A binder at this site on the CUB domain of human CUB and sushi domain-containing protein 3 faced a mixed chemical problem. The strands presented aromatic and aliphatic side chains, while acidic, basic and polar groups lay close by, so covering the nonpolar surface also meant accommodating neighbors that prefer water or a polar partner. A series of nanobody variants was ranked against this site, each made from the running best and compared with it. All structures and outcomes described here were predicted by computer models, and none was checked by experiment.

Target sequence: CGGTMRGSSGIISSPSFPNEYHNNADCTWTIVAEPGDTISLIFTDFQMEEKYDYLEIEGSEPPTIWLSGMNIPPPIISNKNWLRLHFVTDSNHRYRGFSAPYQGS

Starting nanobody sequence: QVQLVESGGGVVQPGRSLRLSCAASGFTIDDNPMGWYRQAPGKQRELVARIYPLGRMINYADSVKGRFTISRDNSKNTMYLQMNSLKPEDTAVYYCAAALYSGGLYANDHWGQGTQVTVSS

The two are predicted to dock like this:
């Protein structure tokens, strides 16, 4: 799971989405836009075990944020031409995970 | 009101140990991602260690793995960094940070004042 995404748009989803993600997932995605562009990331689904499973995001402001729980997070806008997402889960309950379209501009 | 207060810094010889403490008030430390960061003169602040709620996940910078141990004591609402086998390269101001929940996300937006660690012969 994970990889580098270089298109102007796409979708990042947790492993097996829309089925439940696996225990002990450790996935990293890097979105790379054109120099001078920023990236918007908007969640269409978000379900993970609060406090146990996290989606860490780098490349916005604040420089590092963490998302968890059952509520759709606010849109994430980069202040760089890249975003990095790191999805880490433990051995507890599993949920559908997330799906997040992104777009460079 | 949220406060983080570091202590335990000092001047020590290479190969010795120090234990840093981060006393927290205004929130429960086991409810948030927390971490230790350091900044050496002329360098960017870097992550040293991070601990997640319930102690389920812990991350270390490669440069300290095997030498430093992050922990917390929930009864004292205090986070610790045990630093063993200290090297001159570990010289820095050490900060604790908490990622509190607000606006639908956790963000590293609460920092202590820092405590100086100097490793020199």
């Amino acid at each position: 799971c994970g990889g580098t995404m270089r298109g102007s748009s796409g979708i990042i989803s947790s492993p097996s989405f829309p089925n439940e993600y696996h225990n002990n997932a450790d996935c990293t995605w890097t979105i790379v836009a054109e120099p001078g562009d920023t990236i918007s990331l908007i969640f269409t689904d978000f379900q993970m075990e609060e406090k146990y499973d996290y989606l860490e995001i780098e490349g916005s402001e604040p420089p590092t944020i963490w998302l968890s729980g059952m509520n759709i997070p606010p849109p994430i806008i980069s202040n760089k031409n890249w975003l990095r997402l790191h999805f880490v889960t433990d051995s507890n309950h599993r949920y559908r995970g997330f799906s997040a379209p992104y777009q460079g501009s | 009101q949220v406060q983080l207060v570091e202590s335990g810094g000092g001047v020590v010889q290479p190969g010795r140990s120090l234990r840093l403490s981060c006393a927290a008030s205004g929130f429960t430390i086991d409810d948030n991602p927390m971490g230790w960061y350091r900044q050496a003169p002329g360098k960017q602040r870097e992550l040293v260690a991070r601990i997640y709620p319930l102690g389920r996940m812990i991350n270390y910078a490669d440069s300290v793995k095997g030498r430093f141990t992050i922990s917390r004591d929930n009864s004292k609402n205090t986070m610790y960094l045990q630093m063993n086998s200290l090297k001159p390269e570990d010289t820095a101001v050490y900060y604790c940070a908490a990622a509190l929940y607000s606006g639908g996300l956790y963000a590293n937006d609460h920092w202590g004042q820092g405590t100086q660690v100097t490793v020199s012969s």

Residues were numbered sequentially along each chain, without an antibody numbering scheme.

The first variant put glycine in place of Leu105, a residue in the binder's CDR3 that lay against target Ile65. It came out about level in the prediction, and the starting design remained the running best. The nanobody adopted a different pose, in which Gly105 formed a main-chain hydrogen bond with target Ser68, possibly offsetting the lost side-chain contact.

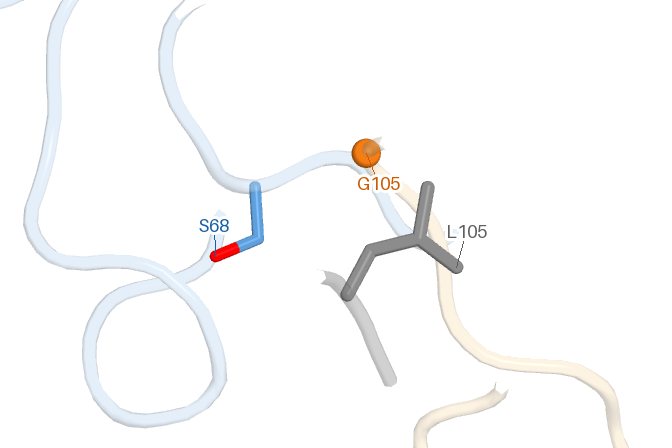
Glycine in place of binder Leu105 near target Ser68, with the old binder laid onto the new pose, the old side chain gray, the new residue orange and the target blue. Throughout, dashed lines are the polar contacts of just the one model drawn; the text follows the consensus of the predictions, so the two can differ.

Aspartate was tried in place of binder Tyr106, which touched target Tyr54 and Trp66 and shared a backbone hydrogen bond with the latter. The swap was expected to hurt and was dropped. No reliable pose emerged, plausibly because a short, charged side chain could not replace a ring against this aromatic surface.

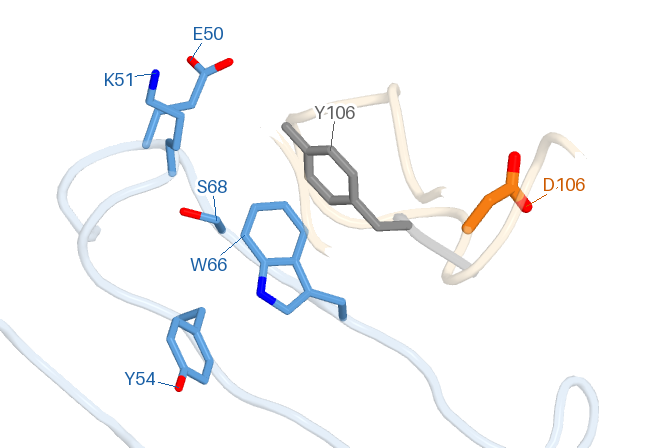
Aspartate in place of binder Tyr106, with target Glu50, Lys51, Tyr54 and Trp66.

In CDR1, arginine went in place of Pro33, which also rested on target Tyr54 and Trp66. This variant came out behind and was set aside. Its placement on the target was uncertain; the long, charged arginine may have been hard to accommodate in a compact nonpolar contact.

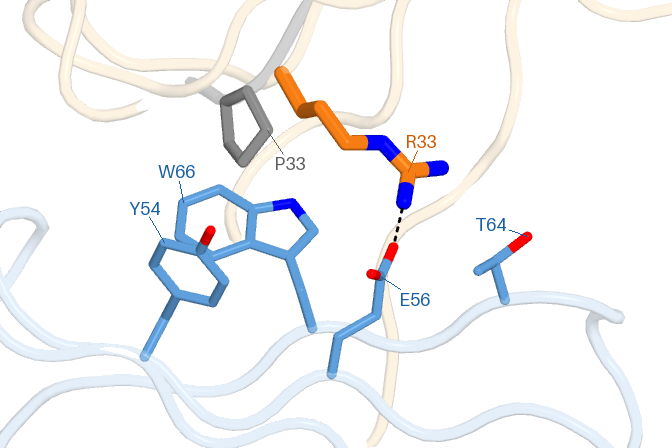
Arginine in place of binder Pro33, with target Tyr54, Glu56, Thr64 and Trp66.

Methionine in place of Arg56 altered a CDR2 residue that lay against target Tyr52, formed a salt bridge with target Asp90 and hydrogen-bonded to target Ser91. The prediction put it behind, so arginine stayed. No dependable pose was obtained, suggesting that the starting design relied on polar contacts that methionine could not supply.

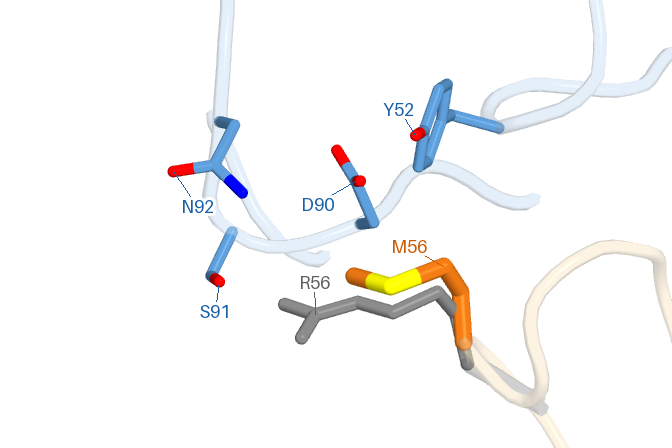
Methionine in place of binder Arg56, with target Tyr52, Asp90 and Ser91.

Another CDR2 variant had aspartate in place of Pro53, which contacted target Lys51 and Tyr54. It was expected to hurt and was not kept. The complex could not be modelled with confidence. Despite the nearby lysine, a carboxylate may have been too costly to strip of water beside the tyrosine ring.

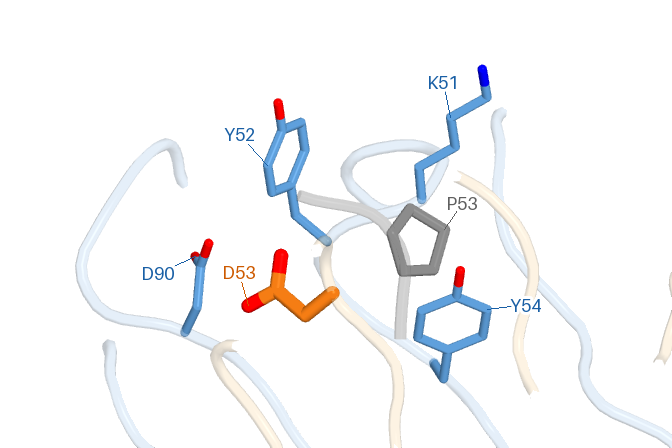
Aspartate in place of binder Pro53, with target Lys51, Tyr52 and Tyr54.

Serine was placed in CDR3 in place of Ala107, a neighbor of target Pro62. The predicted standing hardly moved, and alanine was retained. Serine touched the same proline, so the added hydroxyl appeared to be tolerated without offering anything useful.

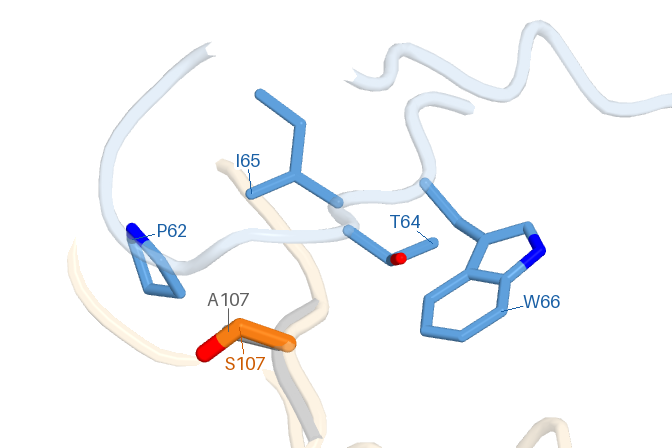
Serine in place of binder Ala107, with target Pro62, Thr64 and Ile65.

Two binder swaps came together: isoleucine in place of Pro33, which sat on target Tyr54 and Trp66, and tyrosine in place of Leu105, which met target Ile65. The pair came out ahead in the prediction and became the running best. Ile33 kept both aromatic partners, while Tyr105 reached target Pro62 as well as Ile65. Fuller nonpolar coverage was a likely reason, although neither swap was tested alone.

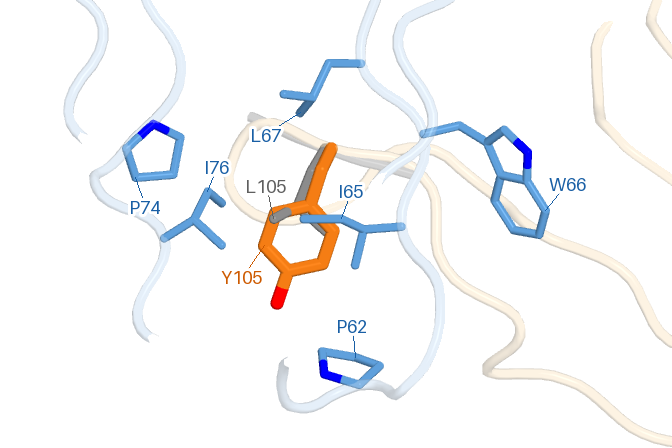
Tyrosine in place of binder Leu105, with target Pro62, Ile65, Leu67 and Pro74.

The next variant combined histidine in place of binder Arg50 with valine in place of binder Ala107. The arginine had formed a salt bridge with target Glu56 and leaned on target Trp66; the alanine had touched target Pro62. Together the swaps were expected to hurt, and both were discarded. His50 only grazed the arginine's partners, whereas Val107 kept Pro62 and added target Ile65. The weakened contacts at position 50 offered the readier explanation, but the two effects could not be separated.

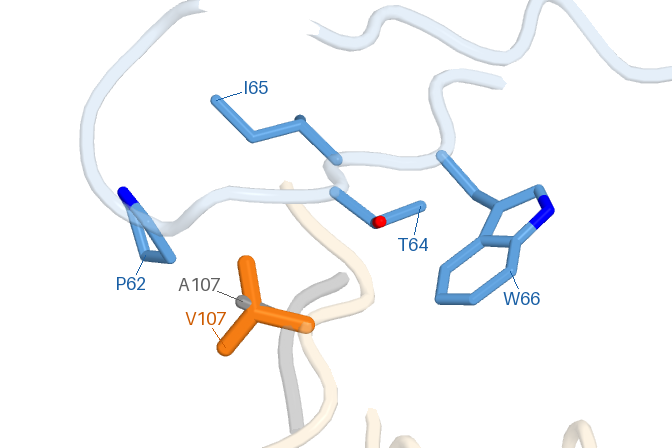
Valine in place of binder Ala107, with target Pro62, Thr64 and Ile65.

Asparagine was then put in place of binder Tyr106, which at this stage met target Trp66 through both packing and a backbone hydrogen bond. The variant came out far behind and was rejected. As with aspartate, no trustworthy pose resulted. Since asparagine is neutral, loss of the aromatic ring seemed a better explanation for both outcomes than charge alone.

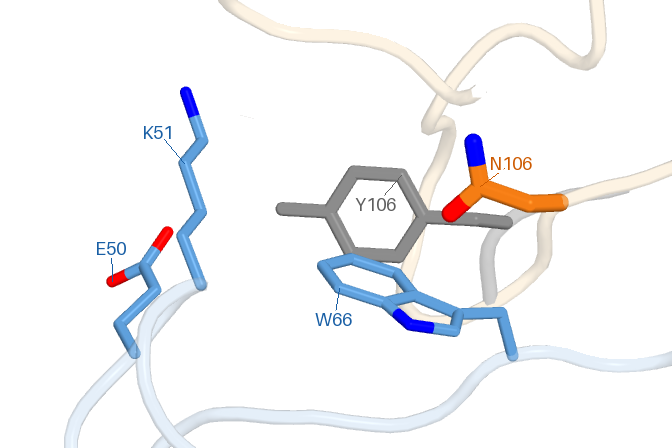
Asparagine in place of binder Tyr106, with target Glu50, Lys51 and Trp66.

Arginine in place of Met57 changed a CDR2 residue lying on target Tyr54 and Val88. This swap was expected to help greatly and was carried forward. Arg57 showed packing only against Val88, so the contacts did not explain the gain. Attraction to nearby target Asp90 was conceivable, although no salt bridge appeared.

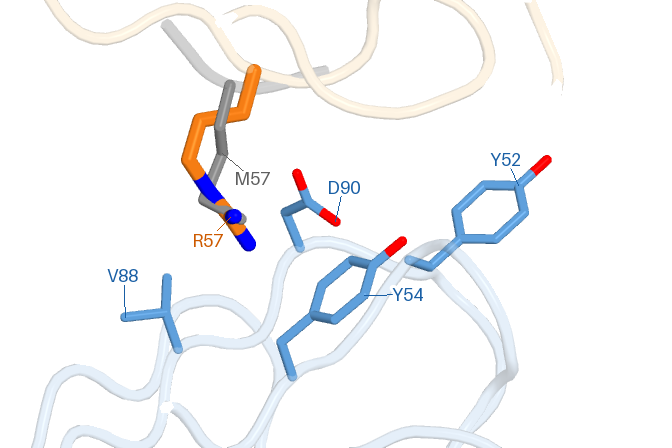
Arginine in place of binder Met57, with target Tyr54, Val88 and Asp90.

Valine went in place of Ile29, a CDR1 residue with no consistent contact with the target. The prediction was essentially unchanged, as was the running best. Valine did not engage the target either, which probably explained why losing one carbon mattered so little.

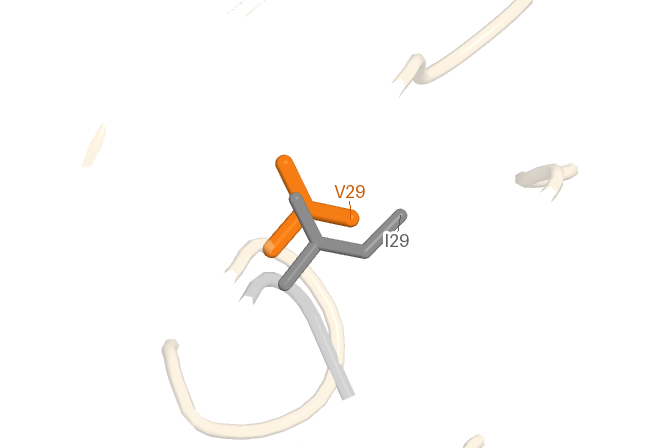
Valine in place of binder Ile29, with no target residue near enough to be drawn.

In CDR3, aspartate was introduced in place of Tyr101, which only brushed target Asn71. The variant came out ahead and took over as the running best. Asp101 formed a salt bridge with target Lys51, although it also lay near the like charge of target Glu50. Elsewhere in the loop, Gly103 and Gly104 gained backbone hydrogen bonds to target Asn71 and Ser68, respectively, and Tyr105 exchanged target Pro62 for Leu67. The salt bridge and resettled loop presumably outweighed two further losses, those of binder Pro53 against target Tyr54 and binder Leu54 against target Tyr52.

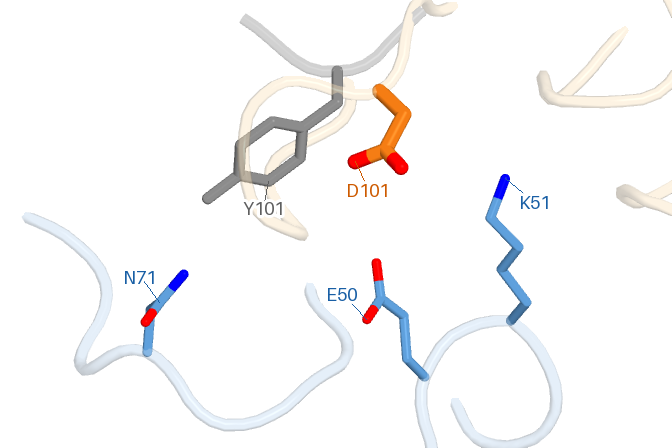
Aspartate in place of binder Tyr101, with target Glu50, Lys51 and Asn71.

Tyrosine in place of binder Ala99 enlarged a side chain that touched target Trp66. It fell behind in the prediction and was not adopted. Tyr99 still met the tryptophan and binder Ala107 gained target Ile65, but binder Asn108 lost its packing against target Thr64 and Trp66 and its backbone hydrogen bond to Thr64. The ring may have been too large for the space.

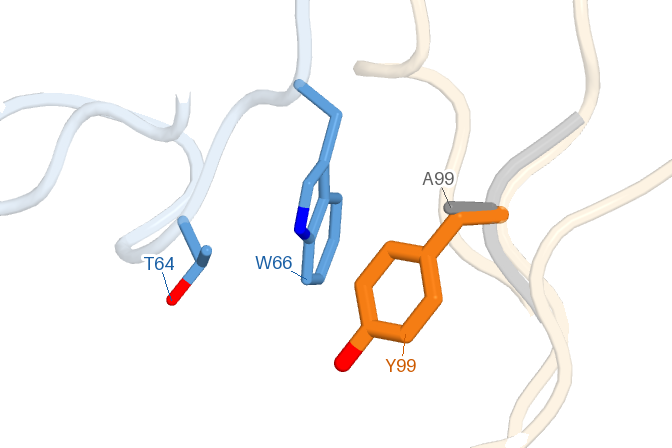
Tyrosine in place of binder Ala99, with target Thr64 and Trp66.

Leucine was tried in place of binder Arg56, which now rested on target Tyr52 and hydrogen-bonded to the backbone of target Asp90. The two designs came out roughly even, and arginine stayed. Leucine preserved only the tyrosine contact. The arginine's earlier salt bridge was already absent in this background, perhaps explaining why leucine was tolerated when methionine had not been.

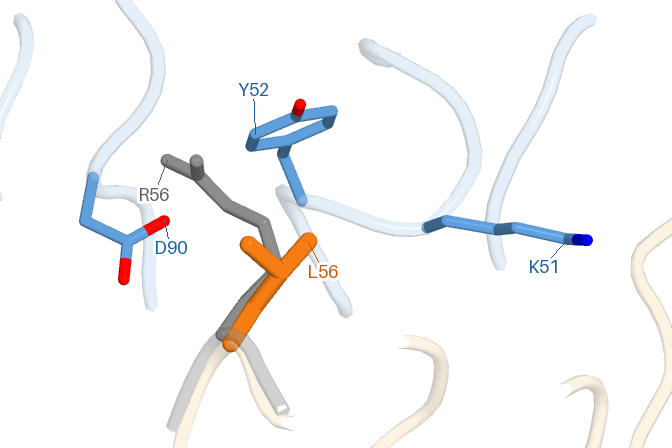
Leucine in place of binder Arg56, with target Lys51, Tyr52 and Asp90.

With valine in place of binder Pro53, the swap fell on a residue whose remaining partner was target Lys51. It was expected neither to help nor to hurt, so proline was kept. Valine held the same contact, apparently as an adequate compact substitute. Binder Arg56 gained a hydrogen bond to target Tyr52, while the binder's own Tyr52 lost one to target Trp66.

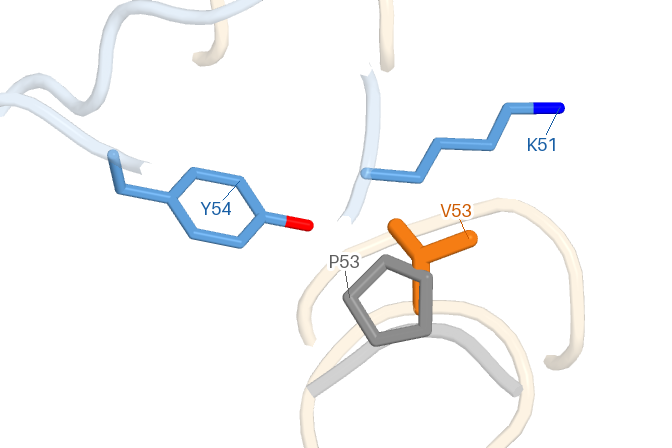
Valine in place of binder Pro53, with target Lys51 and Tyr54.

Valine was also examined in place of binder Ala99, against target Trp66. This variant came out ahead in the prediction and became the running best. Val99 stayed on the tryptophan, and binder Leu54 and Ala107 picked up target Lys51 and Ile65, respectively. Binder Ile33 let go of target Tyr54, and binder Asn108 of target Thr64. Because the Thr64 contacts had also vanished with tyrosine, side-chain size seemed the likelier distinction: valine may have filled a space that tyrosine overcrowded.

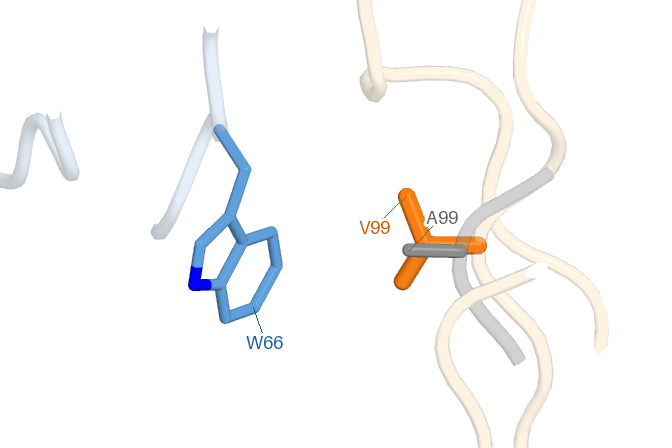
Valine in place of binder Ala99, with target Trp66.

Leucine in place of binder Pro53 again changed the residue beside target Lys51. The swap was expected to hurt severely and was left out. Leu53 still touched the lysine, but binder Tyr52 switched its hydrogen bond from target Trp66 to Glu56, and binder Tyr106 lost target Tyr54, although binder Leu54 regained target Tyr52. Leucine's longer reach, compared with proline or valine, probably disturbed the neighboring aromatic contacts.

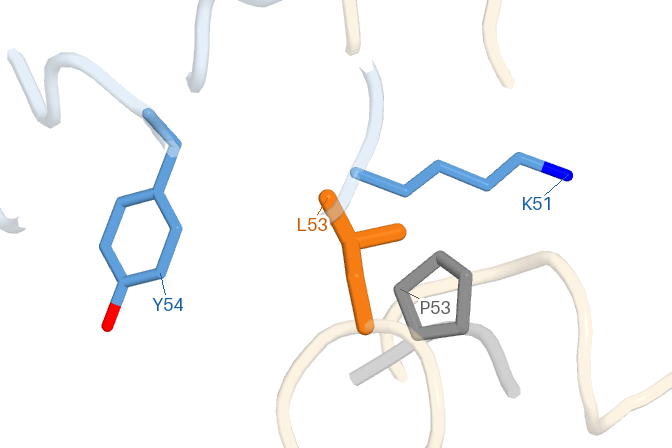
Leucine in place of binder Pro53, with target Lys51 and Tyr54.

Valine was put in place of binder Tyr52, which lay against target Tyr54 and Trp66 and hydrogen-bonded to the tryptophan. The variant came out behind, and tyrosine was retained. Val52 reached only Tyr54, so losing both interactions with Trp66 was the probable cost.

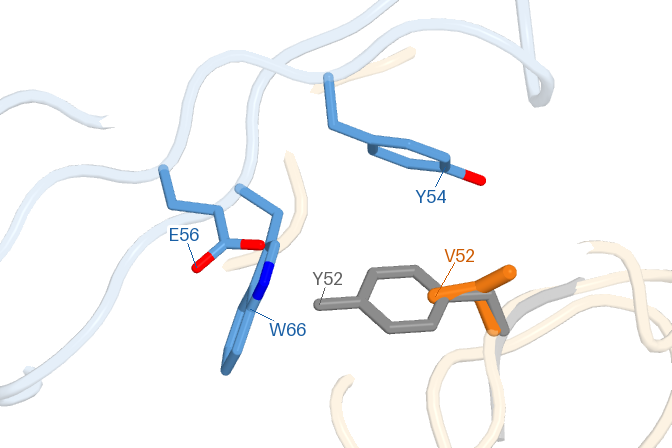
Valine in place of binder Tyr52, with target Tyr54, Glu56 and Trp66.

The best design overall carried isoleucine in place of Pro33, arginine in place of Met57, valine in place of Ala99, aspartate in place of Tyr101 and tyrosine in place of Leu105. It came out far ahead of the start in the prediction, with a confidently modelled interface.

Final nanobody sequence: QVQLVESGGGVVQPGRSLRLSCAASGFTIDDNIMGWYRQAPGKQRELVARIYPLGRRINYADSVKGRFTISRDNSKNTMYLQMNSLKPEDTAVYYCAAVLDSGGYYANDHWGQGTQVTVSS

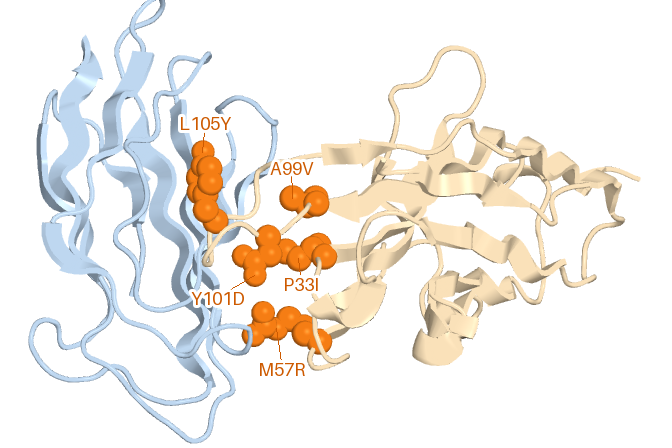
The whole final complex, with the target pale blue, the binder pale orange and the side chains that differ from the start as orange spheres.

Taken together, the predictions favored a binder that surrounded target Trp66 and covered the adjacent Tyr54. Binder Tyr52 and Tyr106 carried this center, each supplying an aromatic ring and a hydrogen bond, the latter through its backbone. Binder Ile33, Arg50 and Val99 completed the packing around the tryptophan, with a modest branched side chain preferred at 99. Binder Tyr105 covered target Ile65, Leu67 and Pro74, although its benefit was seen only jointly with Ile33, and a small residue at binder position 107 sufficed against target Pro62.

Around this center, the predictions favored a compact nonpolar residue at binder position 53, arginine over methionine at 57 and aspartate over tyrosine at 101. Neither charge preference could be reduced to a salt bridge: Arg57 showed none, and in the final model target Lys51 paired with binder Asp31, while the CDR3 backbone bonds that arrived with Asp101 persisted. Arginine was the safer choice at binder position 56, although leucine matched it in a later background. The binder changes to avoid, by these predictions, were small polar residues at 106, valine at 52, arginine at 33, aspartate or leucine at 53, methionine at 56, a bulky ring at 99, and histidine at 50 combined with valine at 107.